Q: The target is a Bacteroides disease resistance R13L4/SHOC-2-like LRR domain-containing protein.

Target sequence, possibly a single domain: MFFGIICIFSSCSKEEEPMKVEPRILLNKTDSLVMLDVYDKTGGGVYWGKTWDRGDYNTWTDVKTEEINGEYRIVNIQISPSAVGSLPATIGQLAELRILYLNGNIVGGLPATIANLTKLEILSVTATALGGEIPKEIGEVKRLKRLYLINNGMTGEIPVELGQLSGLMLIDLSHNHFYGTVPLTLLENPNRGVTLNYNDLTVLSWDCWLDDKYNIPSMLHNRLSGKVPENVRNTERWKDYKWLVGTQQEGYGYIE

Starting nanobody, numbered sequentially: QVKLEESGGGSVQTGGSLRLTCAASGRTFRLYTFGWFRQAPGKEREFVSGINNRGGIMGYADSVKGRFTISRDNAKNTVDLQMNSLKPEDTAIYYCAAVLVGGDIFTPSGISYWGQGTQVTVSS

A: All structures and binding effects here are computed predictions, not laboratory measurements.

Q: How should G102M be ranked against the starting design in binding the target?

A: About level, by prediction. G102, in CDR3, makes a backbone hydrogen bond to the target's T195. Methionine instead packs against the target's G193, S218 and L244, and the added packing may just offset the lost bond. The starting design remains the parent, the best so far.

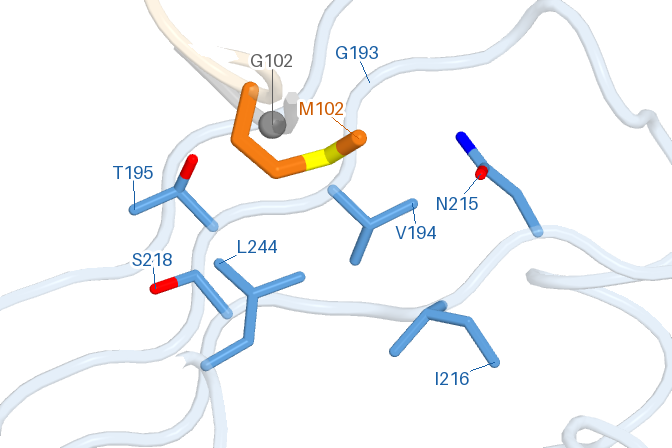
G102M beside the target's G193, T195, S218 and L244, with the old side chain gray, the new one orange and target residues blue. In every panel, a dashed line is a polar contact in that particular model; the text goes by what most predictions agree on, which may be fewer bonds.

Q: How would binding shift if the binder took on D104Y?

A: It is predicted to weaken. D104, in CDR3, hydrogen bonds to the target's Y148 and rests against Y148 and L170. The tyrosine design cannot be placed reliably, which suggests that a short carboxylate suits this strand surface better than a bulky ring. D104 stays.

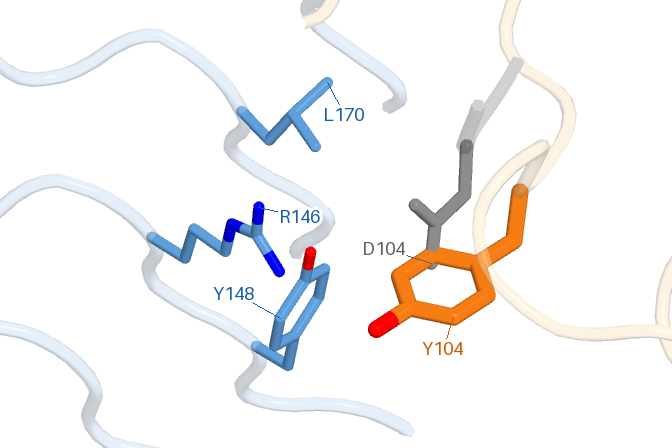
D104Y with the target's R146, Y148 and L170.

Q: Does R54K improve, impair or maintain binding?

A: It likely impairs it, by prediction. R54, in CDR2, lies against the target's P190 and D212 and hydrogen bonds to the D212 backbone, despite the target's positive R237 nearby. Lysine keeps the charge but leaves the pose uncertain, so arginine's flat tip, rich in hydrogen-bond donors, may be what counts. R54 is retained.

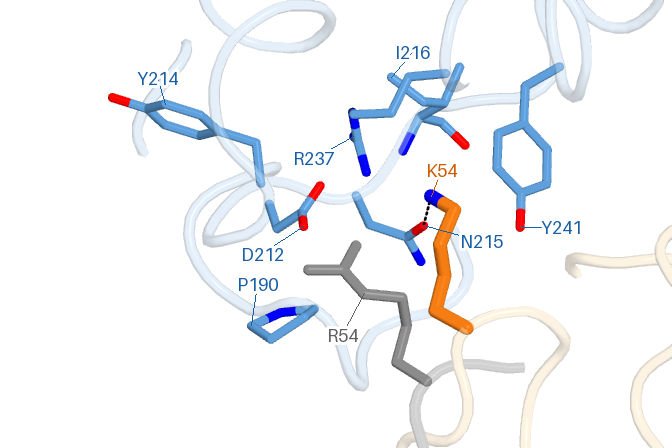
R54K near the target's P190, D212 and R237.

Q: Is binding better after L31H, or not?

A: Better, the predictions say. L31, in CDR1, packs against the target's helical D240 and Y241, whereas histidine meets W243 in a shifted pose. The binder's R54 gains packing on Y241, and its I57 a backbone hydrogen bond to the target's N191. Three hydrogen bonds go: binder N52 to N191, N53 to Y241, and R54 to the D212 backbone.

A ring may suit the tryptophan, but so much moves that no single contact explains the gain. This design becomes the parent.

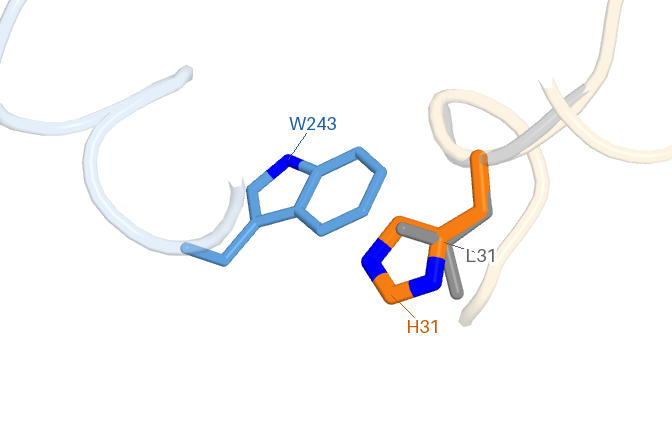
L31H beside the target's W243, with the old binder laid onto the new pose.

Q: Where should M58W rank against the parent?

A: Far below it in predicted binding. M58, in CDR2, only grazes the target's M169, L170, N191 and G193. With tryptophan no dependable pose emerges, perhaps because a rigid double ring cannot fit where a flexible chain does. The mutation is dropped.

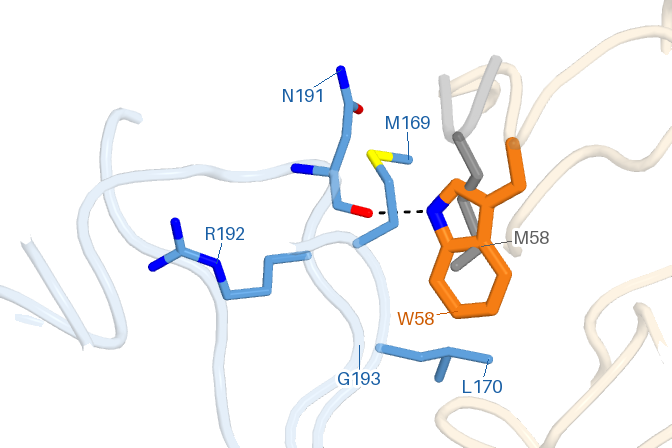
M58W among the target's M169, L170, N191 and G193.

Q: What would I105F do to binding?

A: It is expected to weaken it greatly. I105, in CDR3, has no lasting contact with the target, yet phenylalanine leaves the complex poorly defined. The contacts don't explain this, though I105 might support the loop between the binder's D104 and F106. Isoleucine stays.

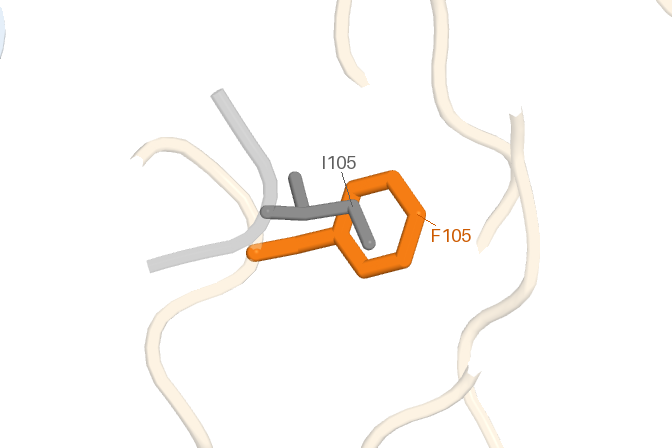
I105F, with no target residue close enough to be drawn.

Q: Estimate whether M58F improves, impairs or maintains binding.

A: It impairs predicted binding severely. Methionine's light touch around the target's M169 and N191 again gives way to an uncertain pose. Both aromatic replacements fare badly, suggesting that light contact here does not mean spare room. The parent keeps M58.

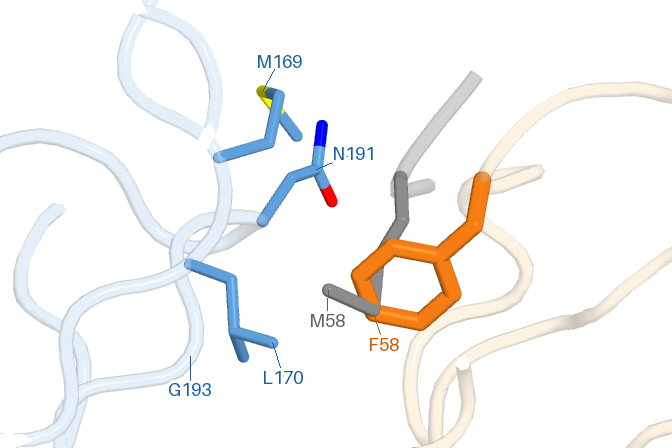
M58F with the target's M169, L170, N191 and G193.

Q: Does H31R make binding better?

A: No, it is essentially unchanged in the prediction. Arginine packs against the target's W243 as histidine does. The binder's V101 also reaches W243, while its I57 loses the backbone bond to the target's N191. Both side chains have flat, polar ends that could lie against tryptophan, which may explain the tie. H31 remains.

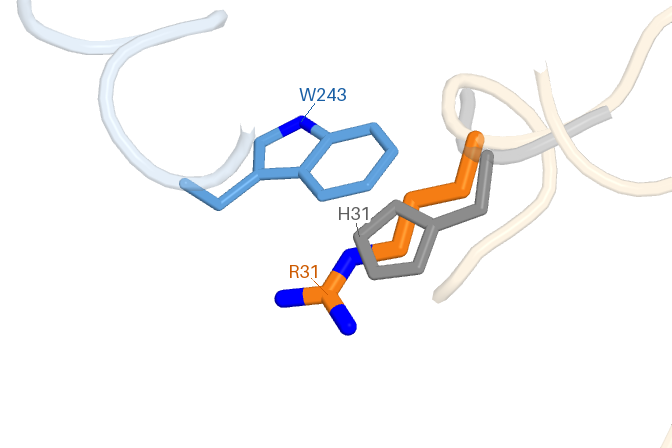
H31R next to the target's W243.

Q: How does F106L rank against the parent?

A: Far lower, as modelled. F106, in CDR3, packs against the target's R146 and L170, and the leucine design has no trustworthy placement. An aromatic face can pair with arginine's positive group while covering a neighbouring leucine, so being hydrophobic is probably not enough here. F106 is kept.

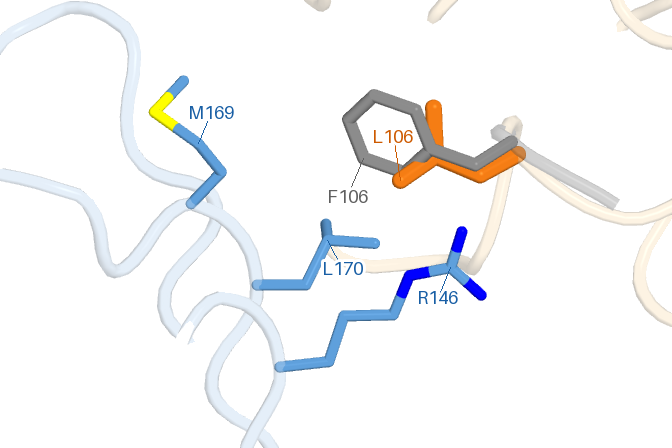
F106L by the target's R146, M169 and L170.

Q: How would binding shift with N53V?

A: The predictions show no real shift. N53, in CDR2, now just brushes the target's Y241, W243 and L244, while valine packs against W243. The binder's N52 loses a hydrogen bond to the target's P190 backbone, and its R54 is no longer close to the like-charged R237. Gains and losses may cancel, and the parent stands.

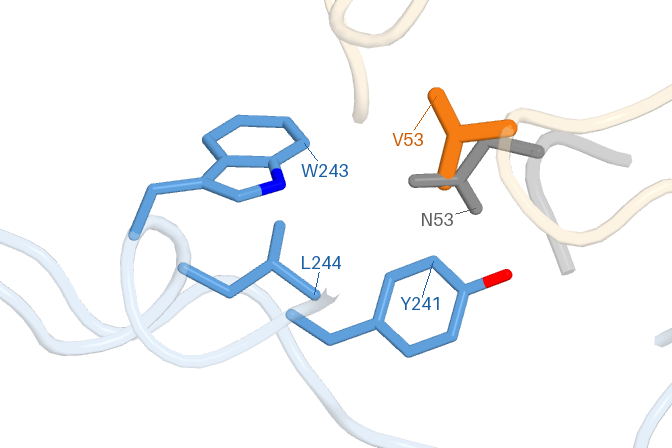
N53V facing the target's Y241, W243 and L244.

Q: Is I57F likely to improve, impair or maintain binding?

A: It is predicted to impair it badly. I57, in CDR2, hydrogen bonds through its backbone to the target's N191. Phenylalanine has the same backbone atoms, yet the binder no longer settles into a clear pose. The ring may disturb the loop, but the contacts cannot tell us. I57 stays.

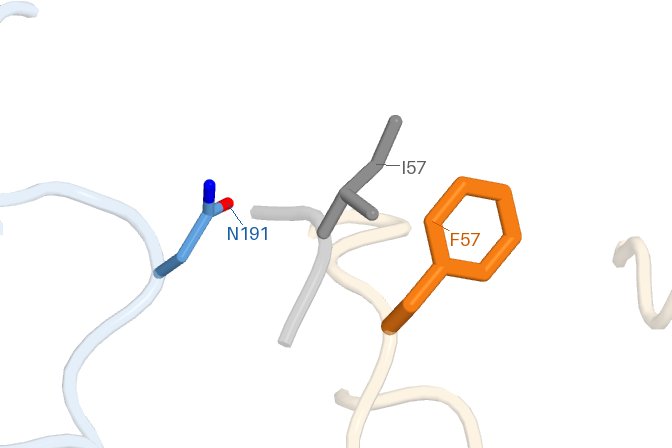
I57F near the target's N191.

Q: Is binding better after N53H?

A: Yes, the computed binding is better. Where asparagine skims the target's helix, histidine packs against Y241. The binder's R54 gives up that tyrosine and hydrogen bonds to the target's D212 and Y214 backbones, and the binder's V101 gains W243. Lost are the bonds from binder N52 to P190 and from I57 to N191.

Since valine only ties, the benefit may come from a ring meeting Y241 and from R54's new bonds. L31H+N53H is now the parent.

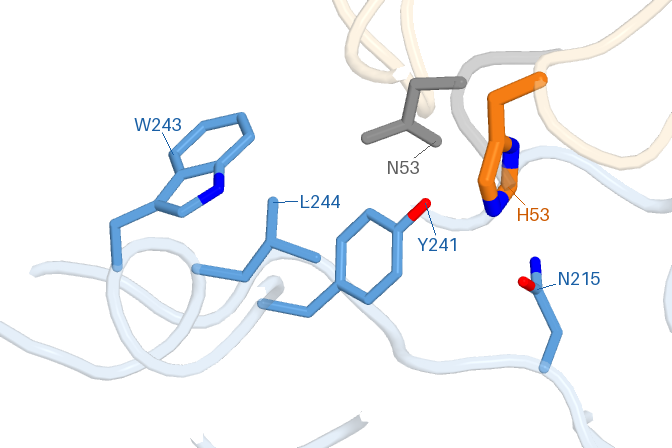
N53H with the target's Y241, W243 and L244.

Q: How should V101L be ranked against the parent?

A: Far below, according to the predictions. V101, in CDR3, nestles against the target's W243 and L244. Leucine adds just one carbon, yet no convincing pose results. This patch probably needs valine's compact shape, so V101 is retained.

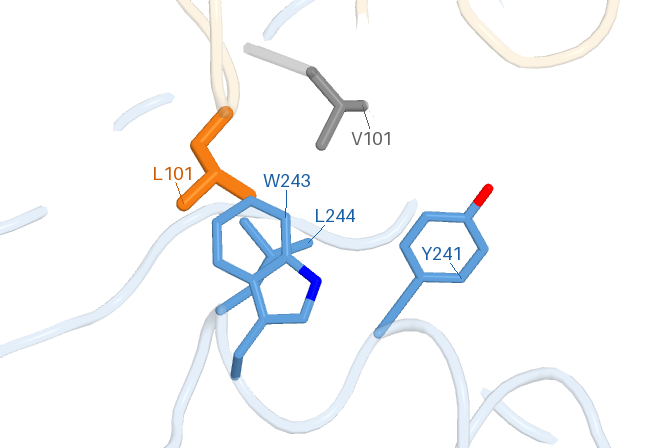
V101L at the target's Y241, W243 and L244, with the variant laid onto the earlier design's pose.

Q: How would binding change if the binder took on L100P?

A: It is expected to weaken. L100, in CDR3, packs against the target's W243, which proline hardly reaches. Proline's side chain folds back onto the backbone, so it likely covers less of the tryptophan and may also constrain the loop. Leucine stays.

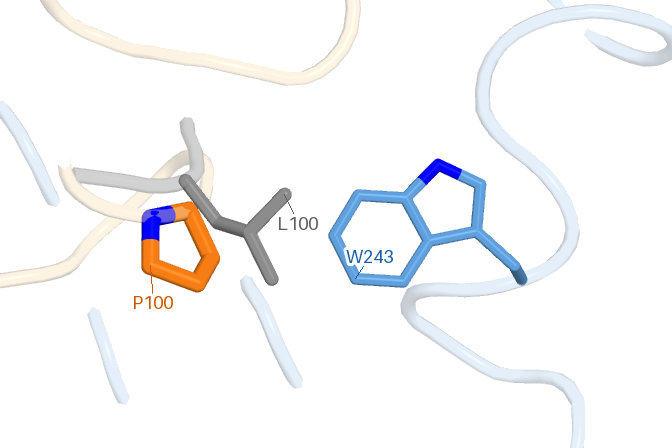
L100P beside the target's W243.

Q: Would G56A improve, impair or maintain binding?

A: It impairs modelled binding. G56, in CDR2, makes only faint contact with the target's N191. Alanine packs against it, but the binder's H31 and V101 both lose the target's W243, and R54 loses its bond to the Y214 backbone. One methyl group seems too little to repay those losses. The parent is unchanged.

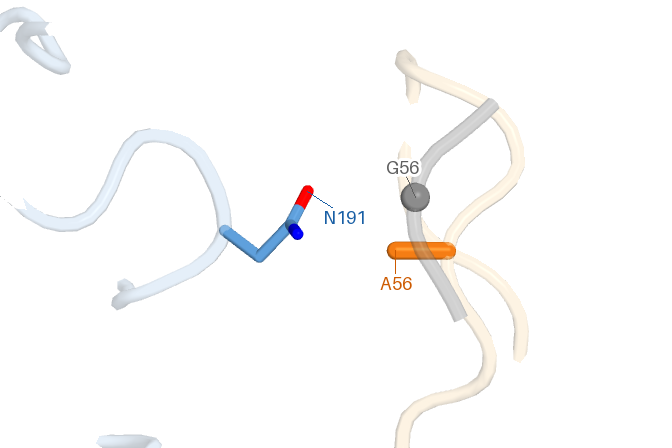
G56A next to the target's N191.

Q: Is binding better after G56F, or not?

A: Better, by prediction. Unlike glycine, phenylalanine packs against both M169 and N191 in the target's loops. The binder's H31 and V101 gain the target's Y241 as H53 lets it go, and the binder's R54 trades its bonds to the D212 and Y214 backbones for one to N191. Reaching M169, which alanine cannot, plausibly makes the rearrangement worthwhile. G56F joins the parent.

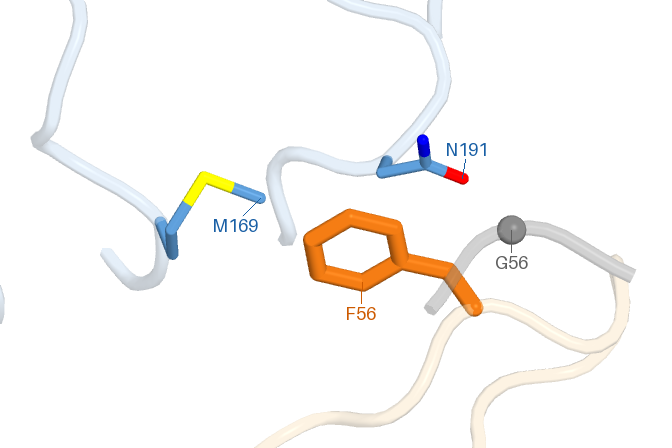
G56F with the target's M169 and N191.

Q: Where should F56L rank against the parent?

A: Far beneath it in predicted binding. Leucine keeps the target's N191 but loses M169. The binder's H31 loses both W243 and a hydrogen bond to the target's D240 backbone, while R54 bonds to the D212 backbone in place of N191. Like alanine, leucine touches N191 without M169, supporting the idea that this position benefits from a ring spanning both. F56 stays.

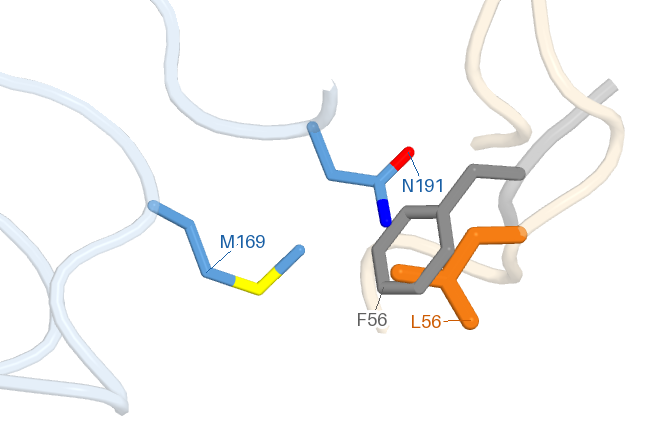
F56L near the target's M169 and N191.

Q: Which design is best overall?

A: L31H+N53H+G56F is predicted to bind far better than the start, with moderate confidence in its modelled interface.

Its sequence: QVKLEESGGGSVQTGGSLRLTCAASGRTFRHYTFGWFRQAPGKEREFVSGINHRGFIMGYADSVKGRFTISRDNAKNTVDLQMNSLKPEDTAIYYCAAVLVGGDIFTPSGISYWGQGTQVTVSS

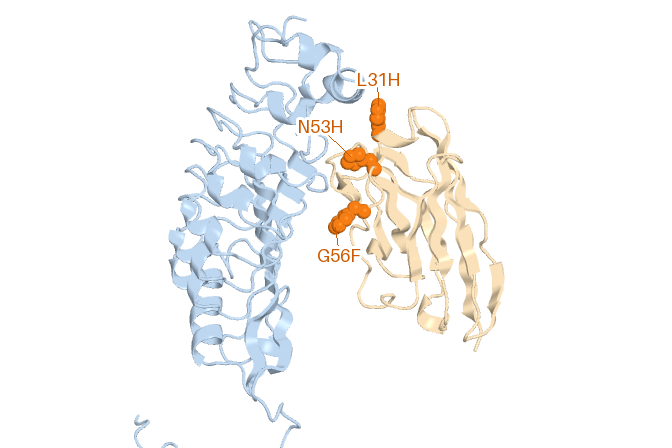
The whole final complex, with the target pale blue, the binder pale orange and side chains that differ from the start as orange spheres.

Q: What does this target want from a binder?

A: At the target's helical D240, Y241, W243 and L244, the predictions favor a flat, polar side chain at binder position 31, leucine at 100 and compact valine at 101. The binder's R30 forms a salt bridge with D240, though it is never varied. H53 helps when introduced but ends with no clear contact, so its final contribution is uncertain.

At the target's loop residues M169, P190 and N191, they favor phenylalanine at binder position 56 and arginine at 54, with N52 adding a hydrogen bond to N191. Along the strands, they favor the binder's D104 bonding to Y148 and its aromatic F106 covering R146 and L170. The binder's G102 bonds to T195, though methionine does about as well.

The predictions argue against aromatic replacements at binder positions 57, 58, 104 and 105, proline at 100, and alanine or leucine at 56. Even the conservative-looking R54K, V101L and F106L lower predicted binding, so shape appears to matter here beyond charge or hydrophobicity alone.